The target is a ribosomal subunit interface protein from an unclassified Vibrio, possibly just one domain of it. The binder is an antibody Fv, made of heavy and light variable domains.

Target sequence: MKITSKNIEITPSMVELIEEKVAHINHYFPYVESSTCHIVYHASYGEFDVDLNVHVEQQSFFVKHSSISFHSAVIESFHALEHKLEKNKTKHSIKHQNHHVHTDTDTDTDTDTDTDTDTDTE

Starting design: VH: QVHLEESGGGLVKPGGSLRLSCVASGFIILDQGMSWIRQAPGKGLEWLSYIQLGVPEPSNADSMKGRFTISRDNARSSLYLQVHSLRVEDTAVYYCARDMDVFSDEGGVLAHWGQGTLVTVSS VL: QSALTQPPSASGTPGQRVTISCSGSSSNIGRRGAHWYQQLPGTAPKLLIYSDNKRPSGVPDRFSGSRSGTSASLAISGLRSEDEADYYCAAFGDGDTPYVFGTGTKVTVL

Computed backbone of the complex, before any changes:
């Protein structure tokens, strides 16, 4: 994963946390082709933004979360990313029926329905 | 096992300068938000300055702007407070403190404190 | 100027419940909640309560905190002589003043 920043120097502990979460994503979503993380610190209100952008096939998934805690901003962003990737994996699994990994996925239909759900056109 | 130990206090004449030091152990100082706080004799706690994890520019209280500079030296695991143009009202115990861990969901909490170093400004 | 307001003192007898109020604003307590520090005589402050109601490891459960809007409260149940100390509330502020302390409350055990 490529990590960039604004108004903050990326520390070894920050990299360690992010790479741990990236390793989790790569393990459960092997279709992820590339990923970027952009970290911004906003001094005026003391918050960290963590922006994730991930490419799967010809789709991009973007999430952004903010917190006064660096750890919470990272955790929440990766949780939101996993949620979007799980929705995409579930649709892929249902559509093709030759799913390599059999899971009892609870399809989470929360909130991110505006994330450009793939059309069912062939 | 987080330890903070302040030093560099003492008796100083008005107009003088001091460099206060806080030696940290049990963590990487660059990864943490660090503060200086002071307490004048018989008075309450006053926040002086803060340096955020990974952020080079410190935040200073209005009362300290122009006279106080916070910095850190990662190689020496140390936080510094440089104090210029000292006044009698700067007489206080000076504490360094650390925010909660970078892996904590909490921010803006002074979780670990040193024991303080006394600065006395007197003619 | 931006200090949080606390009563200057509070007292009780051993075993009683003592409460300490802390008044702030929407830009500090209202935004990020409140924290509490105990300062025993001649010692450095110690974190007692954080994020309104959370206790660090080693703090007895007879200490509790709460927040309503822009005001916070610390309660000491089962008051003991070792609880005689100064208590400060604190809050995360805006970017220019990230921390603000309360005026302090001296607790006396009668």
């Amino acid at each position: 994963m490529k990590i960039t920043s604004k108004n903050i120097e990326i520390t070894p502990s920050m990299v360690e946390l992010i790479e741990e979460k990236v390793a989790h994503i790569n393990h459960y979503f092997p279709y992820v082709e590339s990923s970027t993380c952009h970290i911004v610190y906003h001094a005026s209100y003391g918050e960290f933004d963590v922006d994730l952008n991930v490419h799967v096939e010809q789709q991009s998934f973007f999430v952004k979360h903010s917190s006064i805690s660096f750890h919470s901003a990272v955790i929440e962003s990766f949780h939101a990313l996993e949620h979007k990737l799980e929705k995409n994996k579930t649709k892929h699994s249902i559509k093709h029926q030759n799913h390599h990994v059999h899971t009892d996925t609870d399809t989470d239909t929360d909130t991110d329905t505006d994330t450009d759900t793939d059309t069912d056109t062939e | 096992q987080v330890h903070l130990e302040e030093s560099g206090g003492g008796l100083v004449k008005p107009g003088g300068s001091l460099r206060l030091s806080c030696v940290a152990s049990g963590f990487i100082i660059l990864d943490q938000g660090m503060s200086w706080i002071r307490q004048a004799p018989g008075k309450g706690l006053e926040w002086l300055s803060y340096i955020q994890l990974g952020v080079p520019e410190p935040s200073n209280a209005d009362s300290m702007k122009g006279r106080f500079t916070i910095s850190r030296d990662n190689a020496r695991s140390s936080l510094y407070l440089q104090v210029h143009s000292l006044r009698v009202e700067d007489t206080a115990v000076y504490y360094c403190a650390r925010d909660m861990d970078v892996f904590s969901d909490e921010g803006g909490v002074l979780a670990h404190w040193g024991q303080g170093t006394l600065v006395t400004v007197s003619s | 100027q931006s200090a949080l307001t606390q009563p200057p003192s509070a007292s009780g007898t051993p075993g009683q419940r003592v409460t300490i109020s802390c008044s702030g604003s929407s830009s500090n307590i209202g935004r990020r909640g409140a924290h509490w520090y105990q300062q025993l005589p001649g010692t450095a402050p110690k974190l007692l309560i954080y994020s309104d109601n959370k206790r660090p490891s080693g703090v007895p459960d007879r200490f509790s905190g709460s927040r309503s809007g822009t005001s916070a409260s610390l309660a000491i149940s089962g008051l003991r002589s070792e609880d005689e100390a100064d208590y400060y509330c604190a809050a995360f502020g805006d970017g220019d003043t990230p921390y603000v302390f309360g005026t302090g409350t001296k607790v006396t055990v009668l």

The site takes in the loop from I8 to T11, the helix carrying S13, M14 and L17, a strand region from Y41 to F48, and the stretch from I68 to S72. Numbering runs sequentially along each chain. Antibody residues are labelled heavy or light, and all others belong to the target.

Every structure and binding effect described here is a prediction from computation, with nothing measured. Each design is compared with the template, the best sequence up to that point.

## Design 1: heavy 53, 54 and 103, light 94

The changes are heavy L53T, G54D and F103G, plus light D94R. Heavy L53 rests against M14 and F48, and heavy G54 pairs backbones with E9. Heavy F103 contacts S13, L17 and H71, with a backbone hydrogen bond to H71, while light D94 grazes S44.

The result is a predicted loss, with no reliable binding pose. Removing hydrophobic bulk and adding an acid near E9 could both hurt, but their effects cannot be separated.

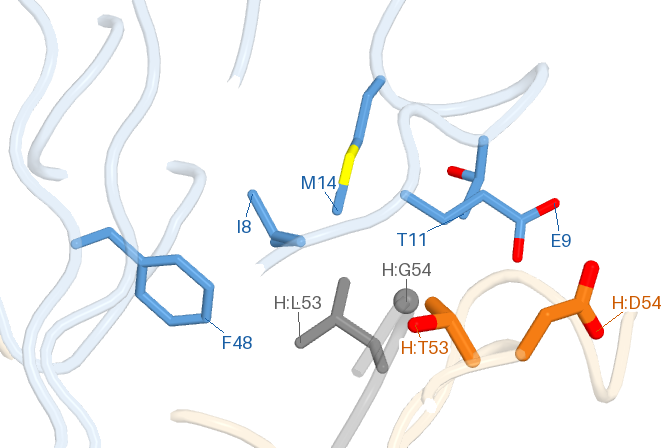
Heavy G54D and L53T laid onto the template's pose near E9, M14 and F48, with old side chains gray, new ones orange and target residues blue. Throughout, dashed lines are the polar contacts of just the one model drawn; the text follows the consensus of the predictions, so the two can differ.

## Design 2: heavy 31 and 103

Heavy D31S shortens an aspartate that hydrogen bonds to T11 and S13. Heavy F103K puts a charge in place of the ring against S13, L17 and H71.

This pair scores below the template, and its placement is uncertain. Serine may be a weaker hydrogen-bond partner here, or lysine may be unwelcome beside the nonpolar L17.

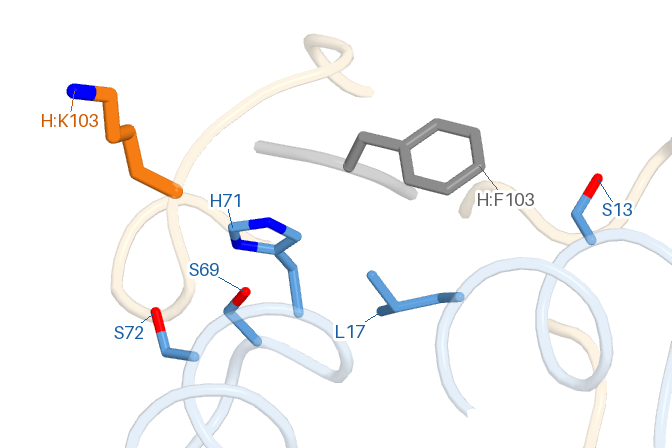
Heavy F103K laid onto the template's pose near S13, L17 and H71.

## Design 3: heavy 54 and 102, light 32 and 95

Heavy G54K and V102S come with light R32N and G95H. The glycines bond backbone to backbone with E9 and S44, respectively, and heavy V102 brushes S13, F70 and H71. Light R32 forms a salt bridge with E47, bonds to the Y45 backbone and touches I68.

The combination is predicted to be deleterious and yields no trustworthy pose. Glycine lets backbones approach closely, so larger residues might crowd those pairings, though losing the arginine could also matter.

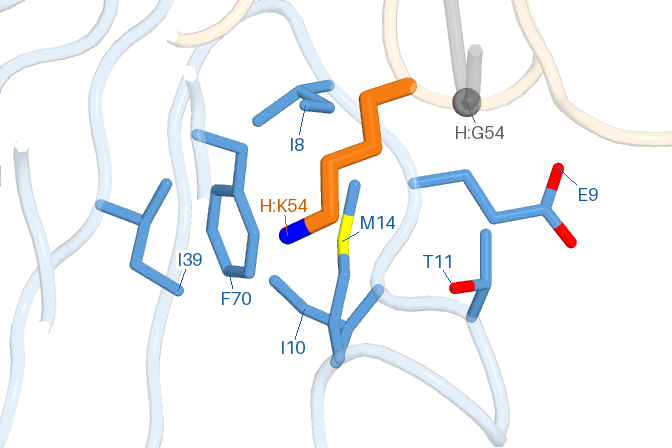
Heavy G54K laid onto the template's pose near I8, E9, T11 and M14.

## Design 4: heavy 31

Heavy D31N swaps the carboxylate that bonds to T11 and S13 for a neutral amide.

By the score, the design is inferior, and the model cannot place it confidently. Since the size hardly changes, the likely issue is chemistry: a charged carboxylate is a stronger acceptor for threonine and serine hydroxyls.

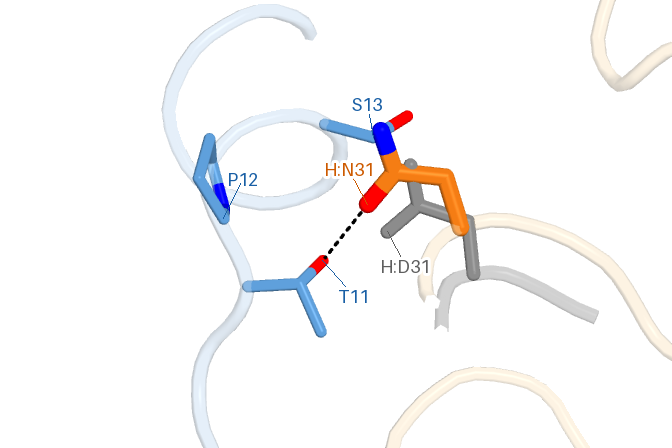
Heavy D31N beside T11, P12 and S13.

## Design 5: heavy 52

Heavy Q52F introduces an aromatic ring where glutamine lies against Y41 and F48.

A predicted loss follows, with no dependable pose. Aromatic neighbours might seem to invite another ring, but this space may need glutamine's slim, flexible shape or its polar tip.

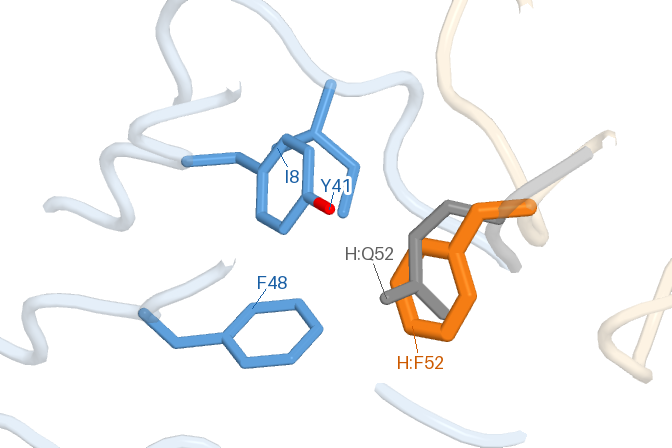
Heavy Q52F near I8, Y41 and F48.

## Design 6: heavy 31 and 104, light 31 and 92

Heavy D31N returns with heavy S104E, light R31T and light F92L. Heavy D31 bonds to T11 and S13, and the heavy S104 backbone bonds to S69. Light R31 makes a salt bridge with E47, and light F92 skims G46.

The design scores below the template and lacks a convincing pose. Heavy D31N is unfavorable alone, so this says little about its companions.

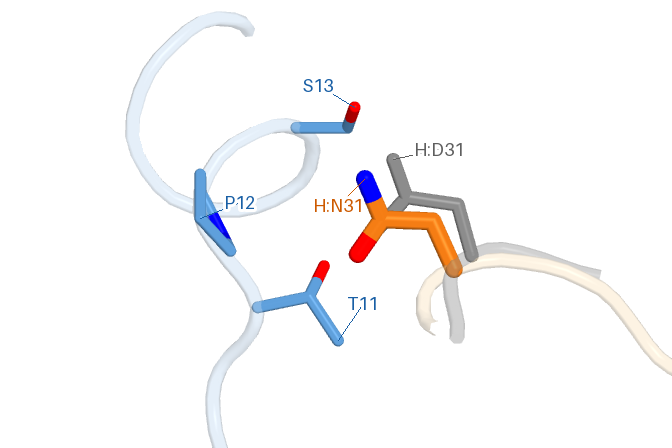
Heavy D31N laid onto the template's pose at T11, P12 and S13.

## Design 7: heavy 30, 31 and 105, light 32

Here heavy L30H, D31Y and D105E join light R32S. Heavy L30 leans on T11, heavy D31 bonds to T11 and S13, and heavy D105 bonds to H71 and S72. Light R32 engages Y45, E47 and I68.

Together they are predicted to be deleterious, leaving the binding geometry unresolved. Losing the heavy 31 carboxylate is a plausible contributor, though no single cause is isolated.

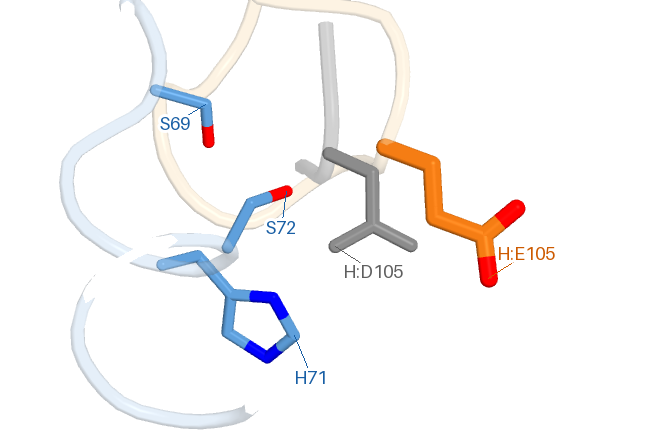
Heavy D105E laid onto the template's pose near S69, H71 and S72.

## Design 8: light 92

Light F92I replaces a ring that only grazes G46 with a branched aliphatic side chain.

It is inferior by the score, with no credible pose. Such a faint contact does not explain the result; the ring may help support the antibody's own loops.

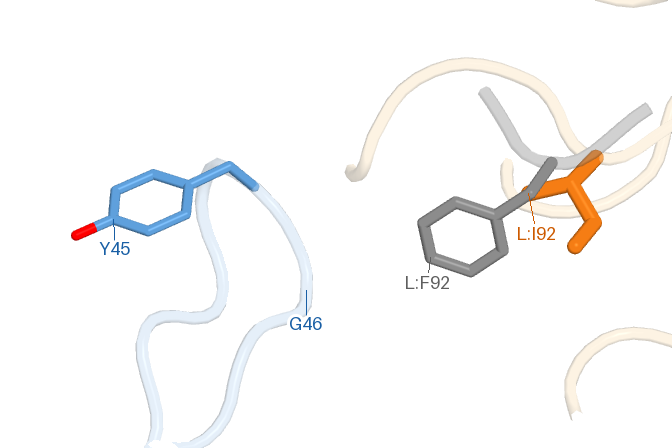
Light F92I near Y45 and G46.

## Design 9: heavy 104

Heavy S104D adds a negative charge at a CDR-H3 residue whose backbone bonds to S69.

The change brings a predicted loss and an uncertain pose. Aspartate could in principle make the same backbone bond, so its charge or shape may disturb the loop. That would also fit the glutamate in design 6.

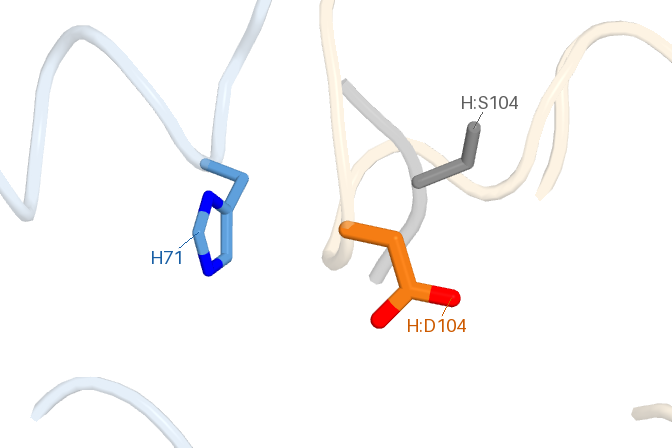
Heavy S104D beside H71.

## Design 10: heavy 56, light 97

Heavy P56K and light T97N alter CDR-H2 and CDR-L3 residues that have no persistent contact with the target.

The pair scores above the template and replaces it. Neither new residue makes a steady contact, and heavy F103 loses its packing against L17, so the contacts do not explain the predicted gain. Removing proline might let CDR-H2 relax, but either change could be responsible.

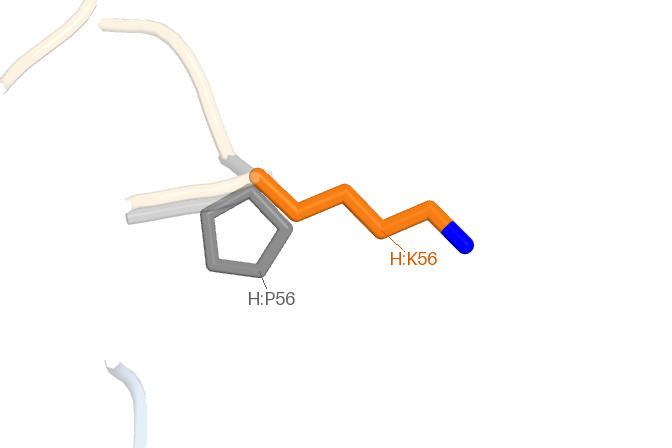
Heavy P56K, with the old binder laid onto the new pose and no target residue close enough to draw.

## Design 11: light 54 and 92

Light K54D reverses a charge that has no steady target partner. Light F92V shrinks a ring that, in the current template, packs against I68.

The predicted loss is large, and no reliable pose emerges. Valine may fall short of I68, and design 8 also favors the ring, but the charge reversal could contribute.

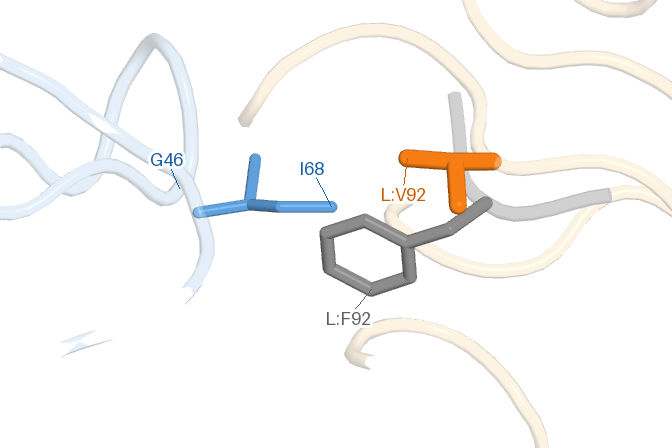
Light F92V near G46 and I68.

## Design 12: heavy 52, 53, 55 and 105

This design combines heavy Q52F, L53W, V55E and D105T. The first three positions cover a largely hydrophobic patch of I8, M14, Y41 and F48, while heavy D105 bonds to H71 and S72.

It scores far below the template and cannot be placed with confidence. Heavy Q52F is already unfavorable alone, and a bulky tryptophan and a charged glutamate may further disrupt the patch.

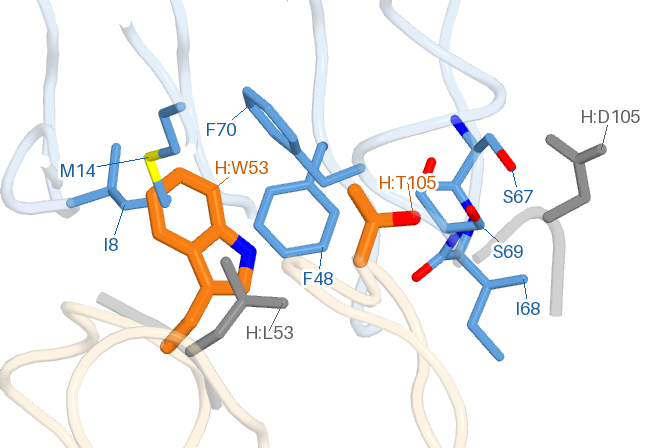
Heavy D105T and L53W laid onto the template's pose near M14, F48, S69 and F70.

## Design 13: heavy 54, light 50

Heavy G54L adds a side chain where the backbone pairs with E9. Light Y50F removes a hydroxyl from a framework residue with no lasting target contact.

The pair is predicted to be strongly deleterious, and its pose is unresolved. Acidic, basic and hydrophobic replacements at heavy 54 have all appeared in lower-scoring designs. That suggests a need for glycine's small size or flexibility, although none is tested alone.

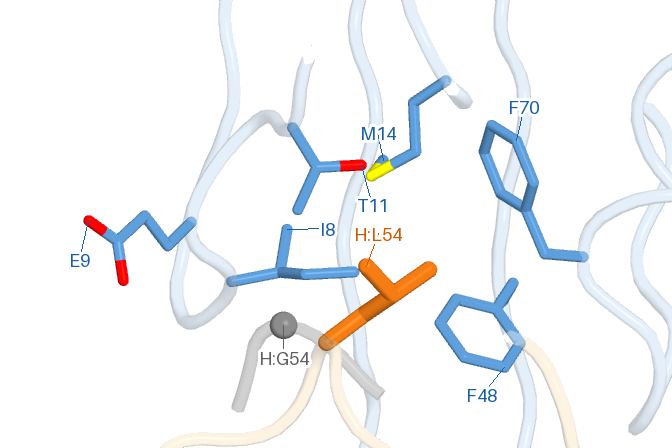
Heavy G54L near I8, E9, M14 and F48.

## Design 14: heavy 102, 104, 105 and 107

CDR-H3 receives heavy V102P, S104T, D105P and G107V. In the template, heavy V102 contacts F70, heavy S104 bonds through its backbone to S69, heavy D105 bonds to H71 and S72, and heavy G107 brushes I68 and S69.

The design is superior by the score and becomes the template. Heavy V107 packs against I68 and S69, heavy T104 keeps the S69 bond, and the prolines touch the target only lightly.

The pose also shifts. Heavy Q52 gains a hydrogen bond to the I68 backbone, heavy V55 reaches F48 and heavy E57 meets A43, while light R32 and G95 lose their bonds to Y45 and S44. A stiffer loop and extra packing may outweigh the lost hydrogen bonds, including those of heavy D105, but the credit belongs to the set.

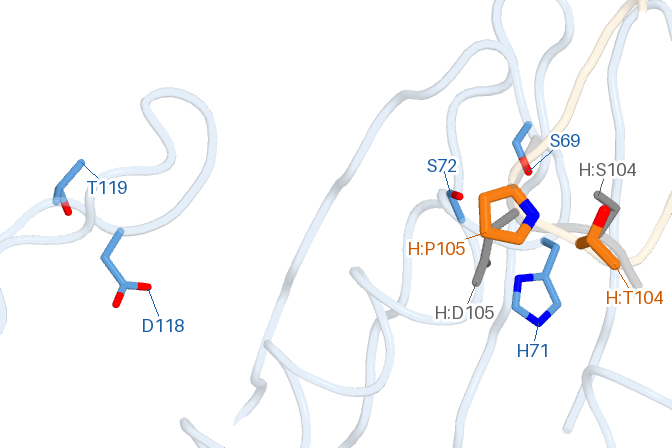
Heavy D105P and S104T near S69, H71 and S72.

## Design 15: heavy 31

Heavy D31W puts a large indole in place of the aspartate still bonded to T11 and S13.

The outcome is a large predicted loss, without a dependable pose. Like the serine, asparagine and tyrosine tried here, tryptophan lacks the carboxylate that seems to suit these hydroxyls, and its bulk may add crowding.

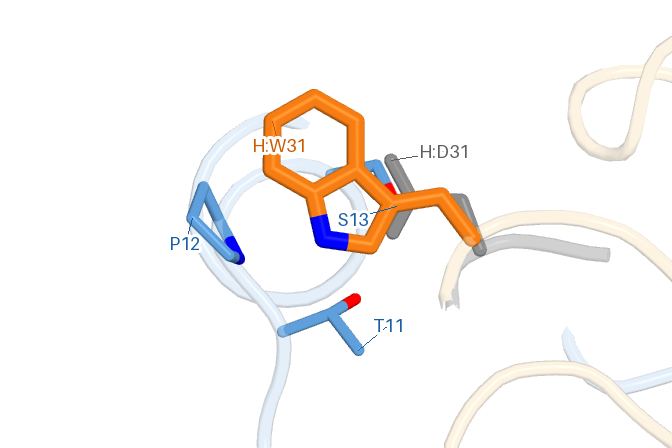
Heavy D31W at T11, P12 and S13.

## Design 16: heavy 103

Heavy F103L trims a ring that now lies against S13, L17 and F70.

This change is predicted to be beneficial and is kept. Leucine contacts S13, E16 and L17, and its backbone bonds to H71. Heavy D31 gains a bond to the S13 backbone, heavy K56 packs against E9 and heavy P105 against H71, while heavy V55 loses F48 and heavy E57 loses A43. Leucine probably fits the helix better while retaining the nonpolar bulk that glycine lacks and avoiding lysine's charge.

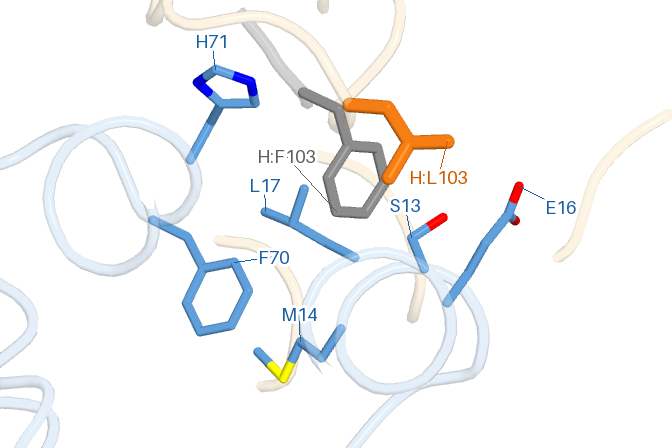
Heavy F103L among S13, E16, L17, F70 and H71.

## What the target wants

Design 16 is the best overall, carrying heavy P56K, V102P, F103L, S104T, D105P and G107V, plus light T97N. It scores far above the start, and its predicted interface is moderately confident.

Final design: VH: QVHLEESGGGLVKPGGSLRLSCVASGFIILDQGMSWIRQAPGKGLEWLSYIQLGVKEPSNADSMKGRFTISRDNARSSLYLQVHSLRVEDTAVYYCARDMDPLTPEVGVLAHWGQGTLVTVSS VL: QSALTQPPSASGTPGQRVTISCSGSSSNIGRRGAHWYQQLPGTAPKLLIYSDNKRPSGVPDRFSGSRSGTSASLAISGLRSEDEADYYCAAFGDGDNPYVFGTGTKVTVL

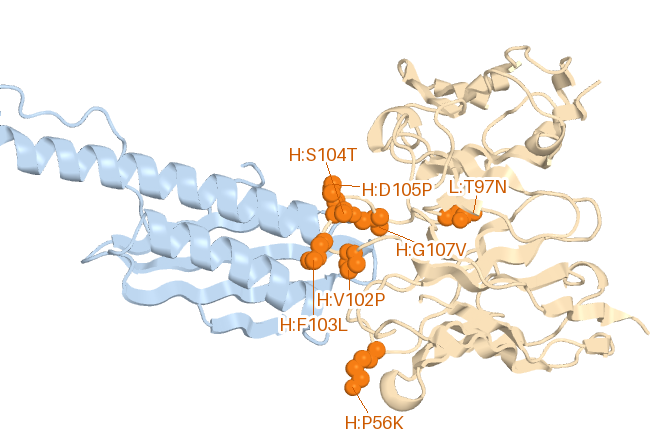
The final complex, with the target pale blue, the binder pale orange and side chains that differ from the start as orange spheres.

The predictions favor an interface carried mainly by the heavy chain. T11 and S13 are best met by aspartate at heavy 31, and the neighbouring helix face prefers leucine to phenylalanine at heavy 103. Around Y41, F48 and M14, they favor glutamine at heavy 52, with medium-sized hydrophobes retained at heavy 53 and 55. At E9, heavy G54 supplies a backbone pairing, and heavy K56 forms a salt bridge in the final model.

Along I68 to H71, the favored CDR-H3 combines prolines at heavy 102 and 105, threonine at heavy 104 and valine at heavy 107, a set tested only together. Light F92 and R32 add packing against I68.

The clearest things to avoid, by these predictions, are an amide or bulky ring at heavy 31, phenylalanine at heavy 52, aspartate at heavy 104 and loss of the ring at light 92. Replacing the glycine at heavy 54 or putting lysine at heavy 103 also looks unfavorable, though that evidence comes only from combined changes.